A phenylalanine on a short, greasy helix sits in the middle of this site on the DUF4166 domain-containing protein, with tryptophans in the loops on either side. The binder is a 69-residue minibinder that lays two helices across it. All structures and binding effects here are predicted by computation, and none was measured in a lab.

Target: MDRALTTPLFARVLGPAFATLAAPVQALHAAPLPCRYVGQARIVRGRHWLVPLLAAFAWLPKDGEALPTEVAFSAHGQGEQWARRFGRWSMVSRLWVHEGCLREQLGAVRFEFDLQAREGGIDWSVRRVWAFGLLPLPRRWFGGVRCREAWQGARYTFLVDVTLPWAGALIRYEGWLEPQ

Starting binder: SLEAALANNRETRRRFRAEVRFVKEANEEERRASGGKLEAEAEALQEKIDAFEELMEAFFDEMEARIRQ

The two are predicted to dock like this:
């Protein structure tokens, strides 16, 4: 099936609110698949001894300033695959819609998010998290997850900032992308 | 797919093992740099790392078995 006949993944979740997104944010999610975006990111891990171990399960990258960044977007079933690279670190995930919510499998961790269009960007709020696709984790652990897509000029921007109540900061990464 | 799930499990396990090595090495370097003054703290942390590693290795084995069934 031609991509043009299929509603973008994020439009399926956001519904009419998708049209309110700023042009760079909307363009990324509406781009014909496969496509590639390139840019830069800054990544800071937390300092708790568990941080490296926890990061392994979600394939989270190590610290870096101004890391070359790319995201290859491709179709995968009724969803998408996002193959992110930060420097030499790969962070590959699969995304799909389940009962109106966005789901993402990232390493051994599965997330379910609510998406909200806000001020031209997208806020992601954690609803549920499972380890290894089987073990539900307490939702209260993820109240400190902040994920936002936005823009600066013509560039798409992203911010992910994760704090866990019993380990403090896990990771913060932020940066920008533009179509290649 | 079966192959994709196995590959995901193996890659996660590889990353986990690399991070375990990193944390163990960092703990040992701090113990050595202290001239032995942090021996008890280093031993306590080593025990926590070892216990967590054992638990997670068993979990990786279980996940592989379930994927293969």
């Amino acid at each position: 099936m031609d991509r043009a006949l299929t509603t973008p993944l994020f439009a399926r979740v956001l519904g009419p609110a998708f049209a309110t997104l700023a042009a760079p944010v909307q363009a990324l999610h509406a781009a014909p698949l496969p496509c590639r975006y390139v840019g830069q990111a800054r990544i800071v891990r937390g300092r708790h001894w568990l941080v490296p171990l926890l990061a392994a399960f979600a394939w989270l990258p190590k610290d870096g300033e101004a890391l070359p960044t790319e995201v290859a977007f491709s179709a995968h079933g009724q969803g998408e695959q996002w193959a992110r690279r930060f420097g030499r670190w790969s962070m590959v995930s699969r995304l799909w819609v389940h009962e109106g919510c966005l789901r993402e499998q990232l390493g051994a961790v599965r997330f379910e998010f609510d998406l909200q269009a806000r001020e031209g960007g997208i806020d992601w709020s954690v609803r549920r998290v499972w380890a290894f696709g089987l073990l539900p984790l307490p939702r209260r652990w993820f109240g400190g997850v902040r994920c936002r897509e936005a823009w600066q000029g013509a560039r798409y921007t992203f911010l992910v900032d994760v704090t866990l109540p019993w380990a403090g900061a896990l990771i913060r990464y932020e940066g920008w992308l533009e179509p290649q | 797919s079966l192959e994709a799930a196995l590959a995901n499990n193996r890659e996660t396990r590889r990353r986990f093992r690399a991070e375990v090595r990193f944390v163990k090495e960092a703990n040992e370097e701090e113990r050595r740099a202290s001239g032995g003054k942090l021996e008890a703290e280093a031993e306590a942390l080593q025990e926590k790392i070892d216990a967590f590693e054992e638990l997670m290795e068993a979990f990786f084995d279980e996940m592989e078995a379930r994927i293969r069934q």

The binder's first helix runs past target W59, F57, L53 and P52, while its second reaches from target W49 over F57 to F132 and L134. Each mutant is made from the incumbent, meaning the best design so far, and compared with it. Every change is in the binder.

E19M/F60M ranks lower than the start. In the first helix, E19 forms salt bridges with target R45 and K62 and rests against P52 and L53. In the second, F60 touches target F57 and F132. The mutant has no reliable modelled placement, so its contacts are unknown. Trading a ring for a flexible chain may suit those target aromatics poorly, but either change could be responsible.

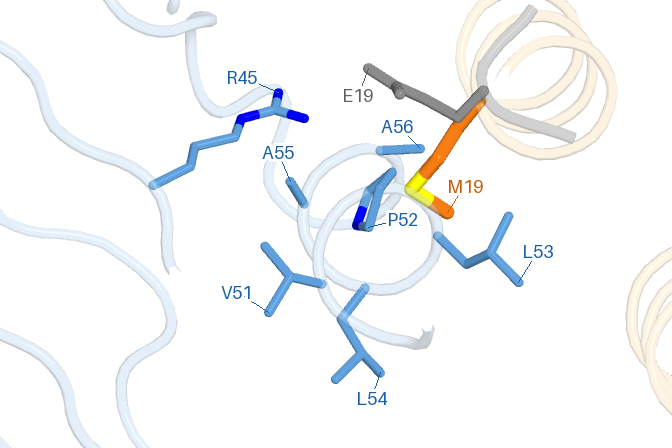
E19M overlaid on the incumbent's pose near target R45, P52 and L53, with the old side chain gray, the new one orange and target residues blue. Here and below, any dashes link polar atoms that lie close in one sampled model; a bond that most other predictions lack is treated as absent in the text.

F22E/R66K ranks far higher and becomes the incumbent. F22 in the first helix lay against target P52, whereas the glutamate makes a salt bridge with target K62. Near the end of the second helix, K66 keeps the arginine's contact with target L134. Elsewhere, binder F52 picks up target L50, while binder N8 loses target W59 and binder E19 loses target L53. The new charge pair is a tempting explanation, although neither change is tested alone.

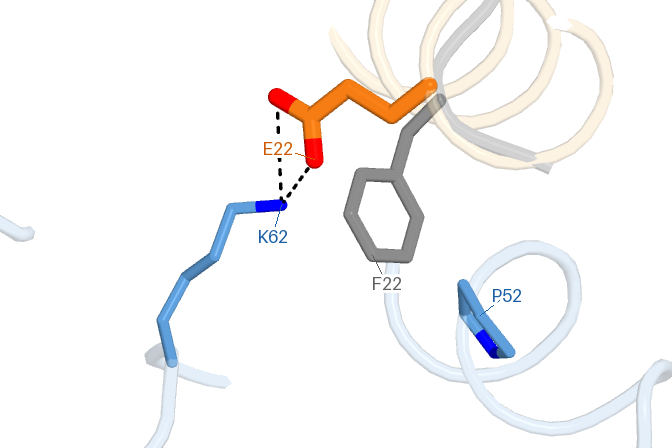
F22E beside target P52 and K62.

T12W/V23L is expected to hurt badly. T12 fits against target F57 and A108 and hydrogen bonds to W59, and V23, farther along the first helix, meets target P52. No trustworthy arrangement emerges for the mutant. Tryptophan lacks threonine's hydroxyl and needs much more room, so crowding is plausible, though the larger leucine may contribute too.

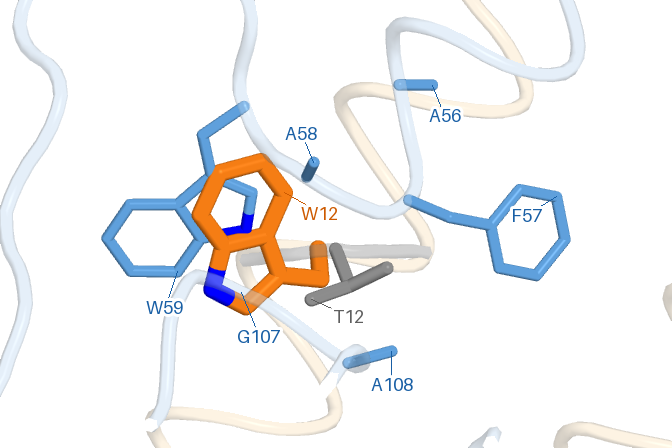
T12W overlaid on the incumbent's pose among target F57, W59, G107 and A108.

With R15F/K48L, the design ranks far lower. R15 lies along target A56 and W59 and donates a hydrogen bond to the backbone of S90, while K48 in the second helix leans on target W49. Where the mutant sits is uncertain. Phenylalanine could in principle cover a tryptophan, but it cannot supply that hydrogen bond, which may account for part of the drop.

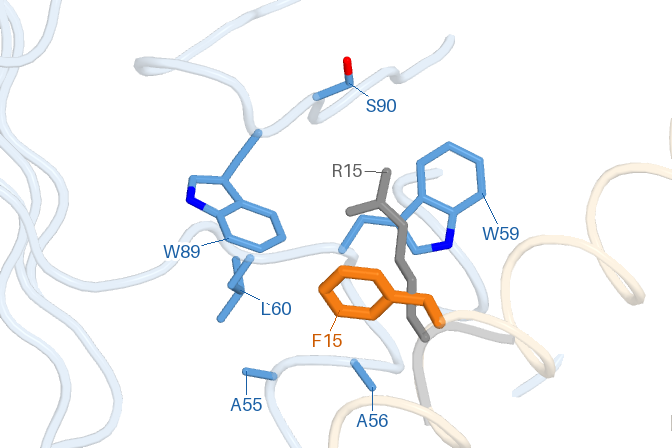
R15F superimposed on the incumbent's pose near target A56, W59 and S90.

V23W, on its own, ranks far below the incumbent. The valine touches target P52, and with tryptophan there the binder cannot be placed with confidence. My inference is that a small side chain fits against this part of the target helix and an indole is too bulky.

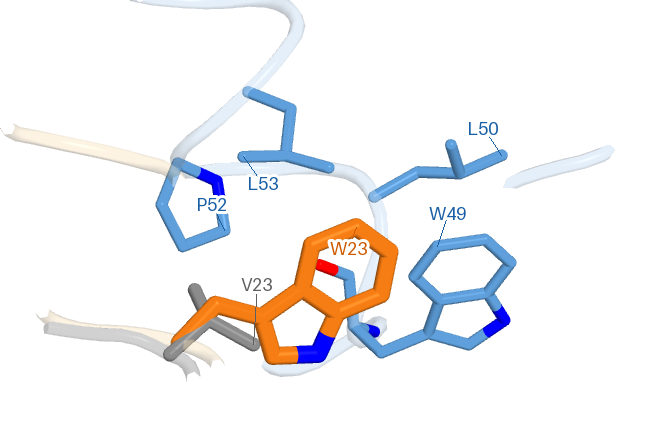
V23W overlaid on the incumbent's pose beside target W49, L50, P52 and L53.

E11L/F60W is also expected to hurt a great deal. E11 rests on target W59, and F60 lies against target F57 and F132. The prediction gives no dependable contacts for their replacements. A larger ring may not fit between those phenylalanines, but its effect cannot be separated from removing the charge at binder position 11.

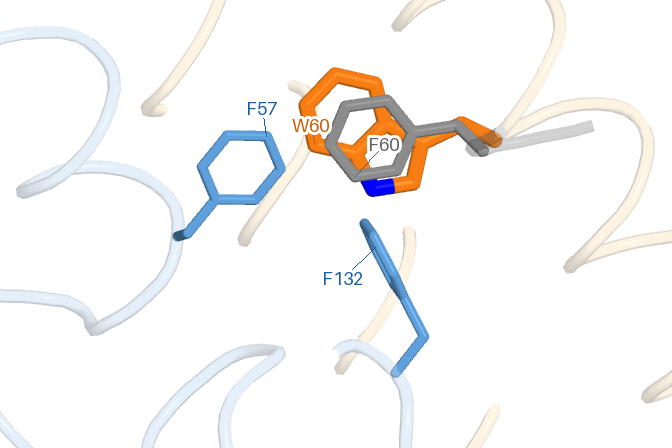
F60W with target F57 and F132.

The single change E19L ranks far lower. The glutamate pairs with target R45 and K62 and touches P52, while the leucine mutant has no convincing docked position. Leucine both removes the charge and puts a bulky, branched hydrophobe between the target helix and its basic neighbours. That shape may be awkward here, so this result alone does not show that the salt bridges are required.

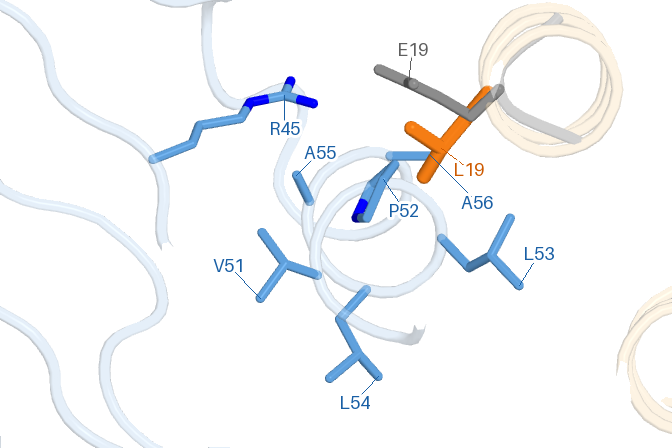
E19L superimposed on the incumbent's pose near target R45, P52, L53 and A56.

L45W is expected to hurt severely. L45 in the second helix sits against target W49, as do binder K48 and I49. The mutant's placement is unresolved. Pairing tryptophans can be favorable when there is room to orient the rings, and that room may be missing here.

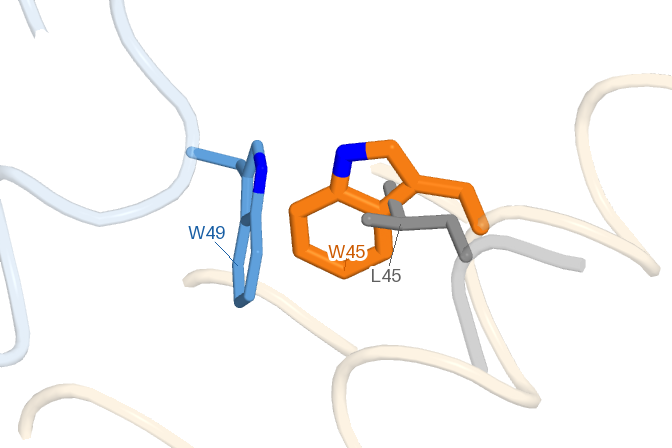
L45W next to target W49.

M63A ranks far higher and is carried forward with F22E/R66K. The methionine, in the second helix, touched target F132 and L134, and alanine keeps only F132. Other contacts form, however: binder T12 with target W59, binder F52 with target F57, and binder M56 with target F132. Binder N8 gives up a contact with target G107. Trimming this side chain probably lets the helices settle more snugly onto the target's aromatics.

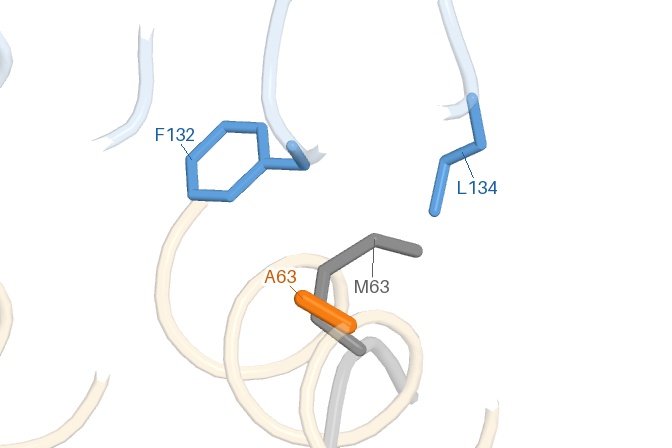
M63A beside target F132 and L134.

F16V/F60V ranks far below this new incumbent. F16 covered target L53 and F57, whereas V16 touches A56 and F57. F60 spanned target F57 and F132, whereas V60 reaches only F132. Binder N8 gains target W59, but binder T12, E19 and M56 lose their links to target W59, R45 and F132, respectively. The valines seem too short to fill the centre of the interface, though the share of each is unknown.

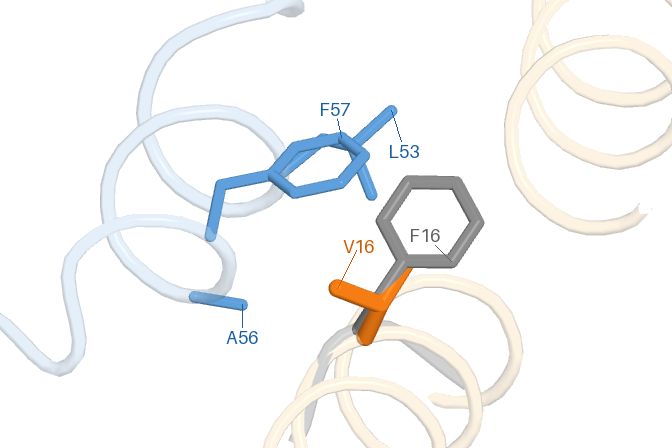
F16V with target L53, A56 and F57.

V23W, now in the M63A background, again ranks far lower. This time the model puts the binder in a different pose, with the tryptophan against target L135, L137, P138 and W141 instead of the valine's partner, P52. That fits the idea that the original spot cannot hold an indole, and it shows that fresh contacts need not mean a better design.

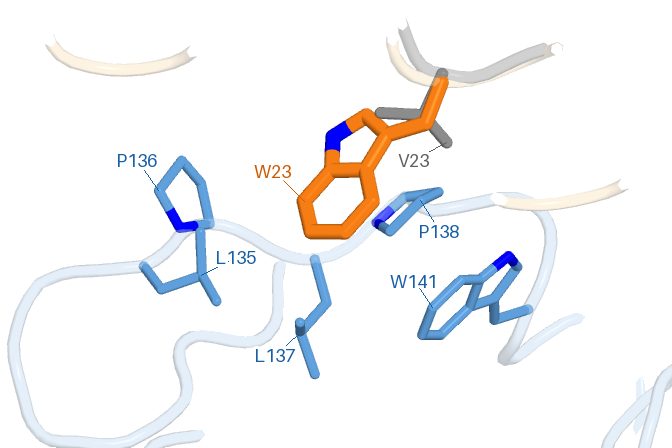
V23W near target L135, L137, P138 and W141, with the old binder overlaid on the new pose.

L55K ranks about level with the incumbent and is not kept. Neither leucine nor lysine at this second-helix position makes a lasting contact with the target, which probably explains why such a large chemical difference matters so little.

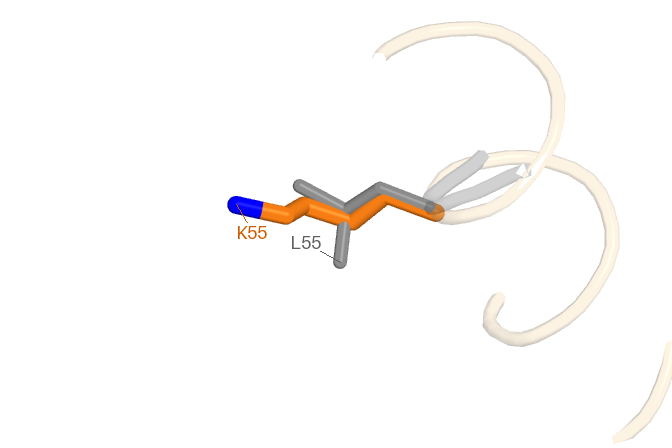
L55K, with no target residue near enough to draw.

E19A/E47K is expected to help, and both changes enter the incumbent. Alanine gives up the salt bridges to target R45 and K62 but stays against P52 and L53, and binder V23 now reaches target L53 too. Binder position 47, in the second helix, has no persistent target contact before or after. So the charge at 19 is dispensable in this background. Given the methionine and leucine mutants, a small side chain may simply fit better than a long hydrophobic one, but E47K could contribute in a way the contacts do not reveal.

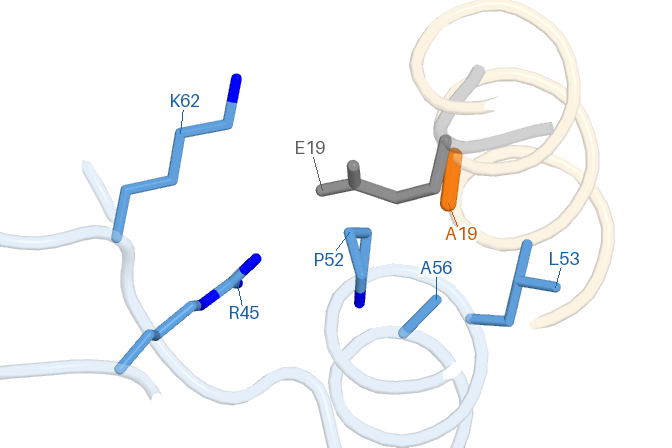
E19A among target R45, P52, L53, A56 and K62.

For E11F/F52V, the ranking is far lower. F11 touches target W59 just as the glutamate did. F52 in the second helix, however, lay against target L50, L53 and F57, and valine meets only W49. Binder T12 also loses target W59 and G107, and binder R15 loses its hydrogen bond to target S90, although binder N8 gains target W59. A gap over the hydrophobic helix is a likely cause, but F11 might also disturb its neighbours.

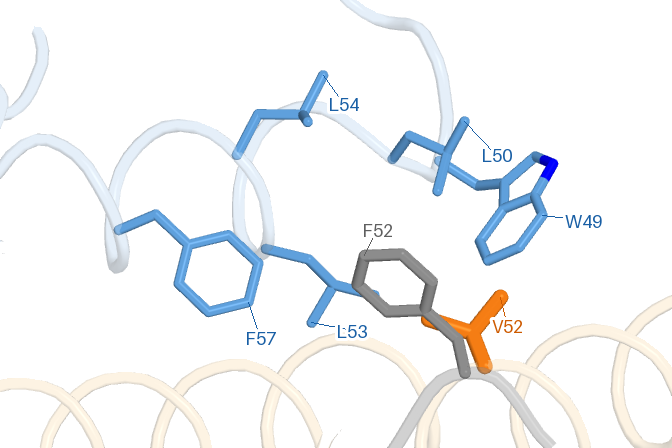
F52V with target W49, L50, L53 and F57.

R15V/F16W is expected to hurt greatly. R15 supplies the contact with target W59 and the hydrogen bond to the S90 backbone, and F16 covers target L53 and F57. The mutant yields no credible complex. Valine cannot make that bond and tryptophan may overfill the space, so either could explain the result.

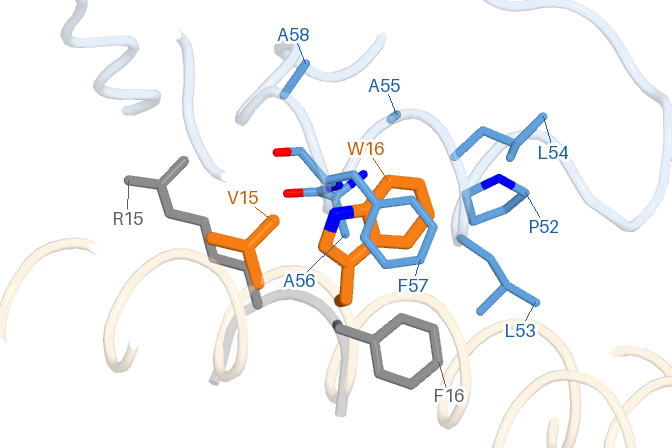
R15V/F16W overlaid on the incumbent's pose near target L53, A56 and F57.

The best design overall is E19A/F22E/E47K/M63A/R66K, which ranks far higher than the start and has a confidently predicted interface.

Final binder: SLEAALANNRETRRRFRAAVREVKEANEEERRASGGKLEAEAEALQKKIDAFEELMEAFFDEAEAKIRQ

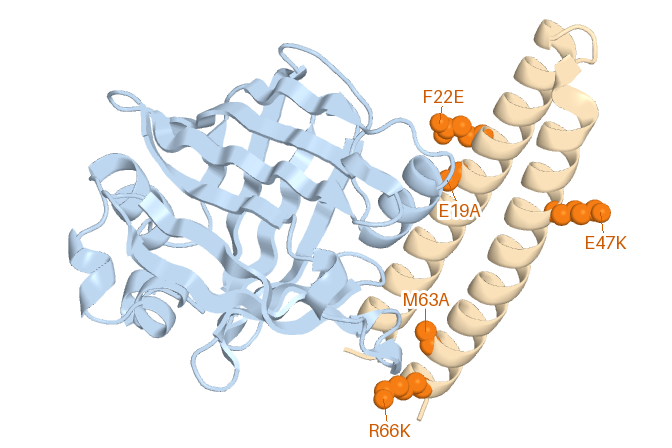
The whole final complex, with the target pale blue, the binder pale orange and side chains that differ from the start as orange spheres.

For this target, the predictions favor a closely fitted hydrophobic centre, with binder F16, F52, M56 and F60 gathered around target F57 and extending to L53 and F132. Binder L45, K48 and I49 cover target W49, while binder F59, A63 and K66 follow the target stretch from F132 to L135. Around that centre they favor specific polar partners: binder T12 bonding to target W59, binder R15 to the target S90 backbone, and binder E22 pairing with target K62.

They also favor small side chains where the binder appears to approach closely, namely alanine at 63, valine at 23 and, less certainly, alanine at 19. Avoid tryptophan at binder positions 23 and 45 and leucine at 19. Be wary, too, of resizing the central phenylalanines or replacing T12 or R15, although that evidence comes entirely from paired changes.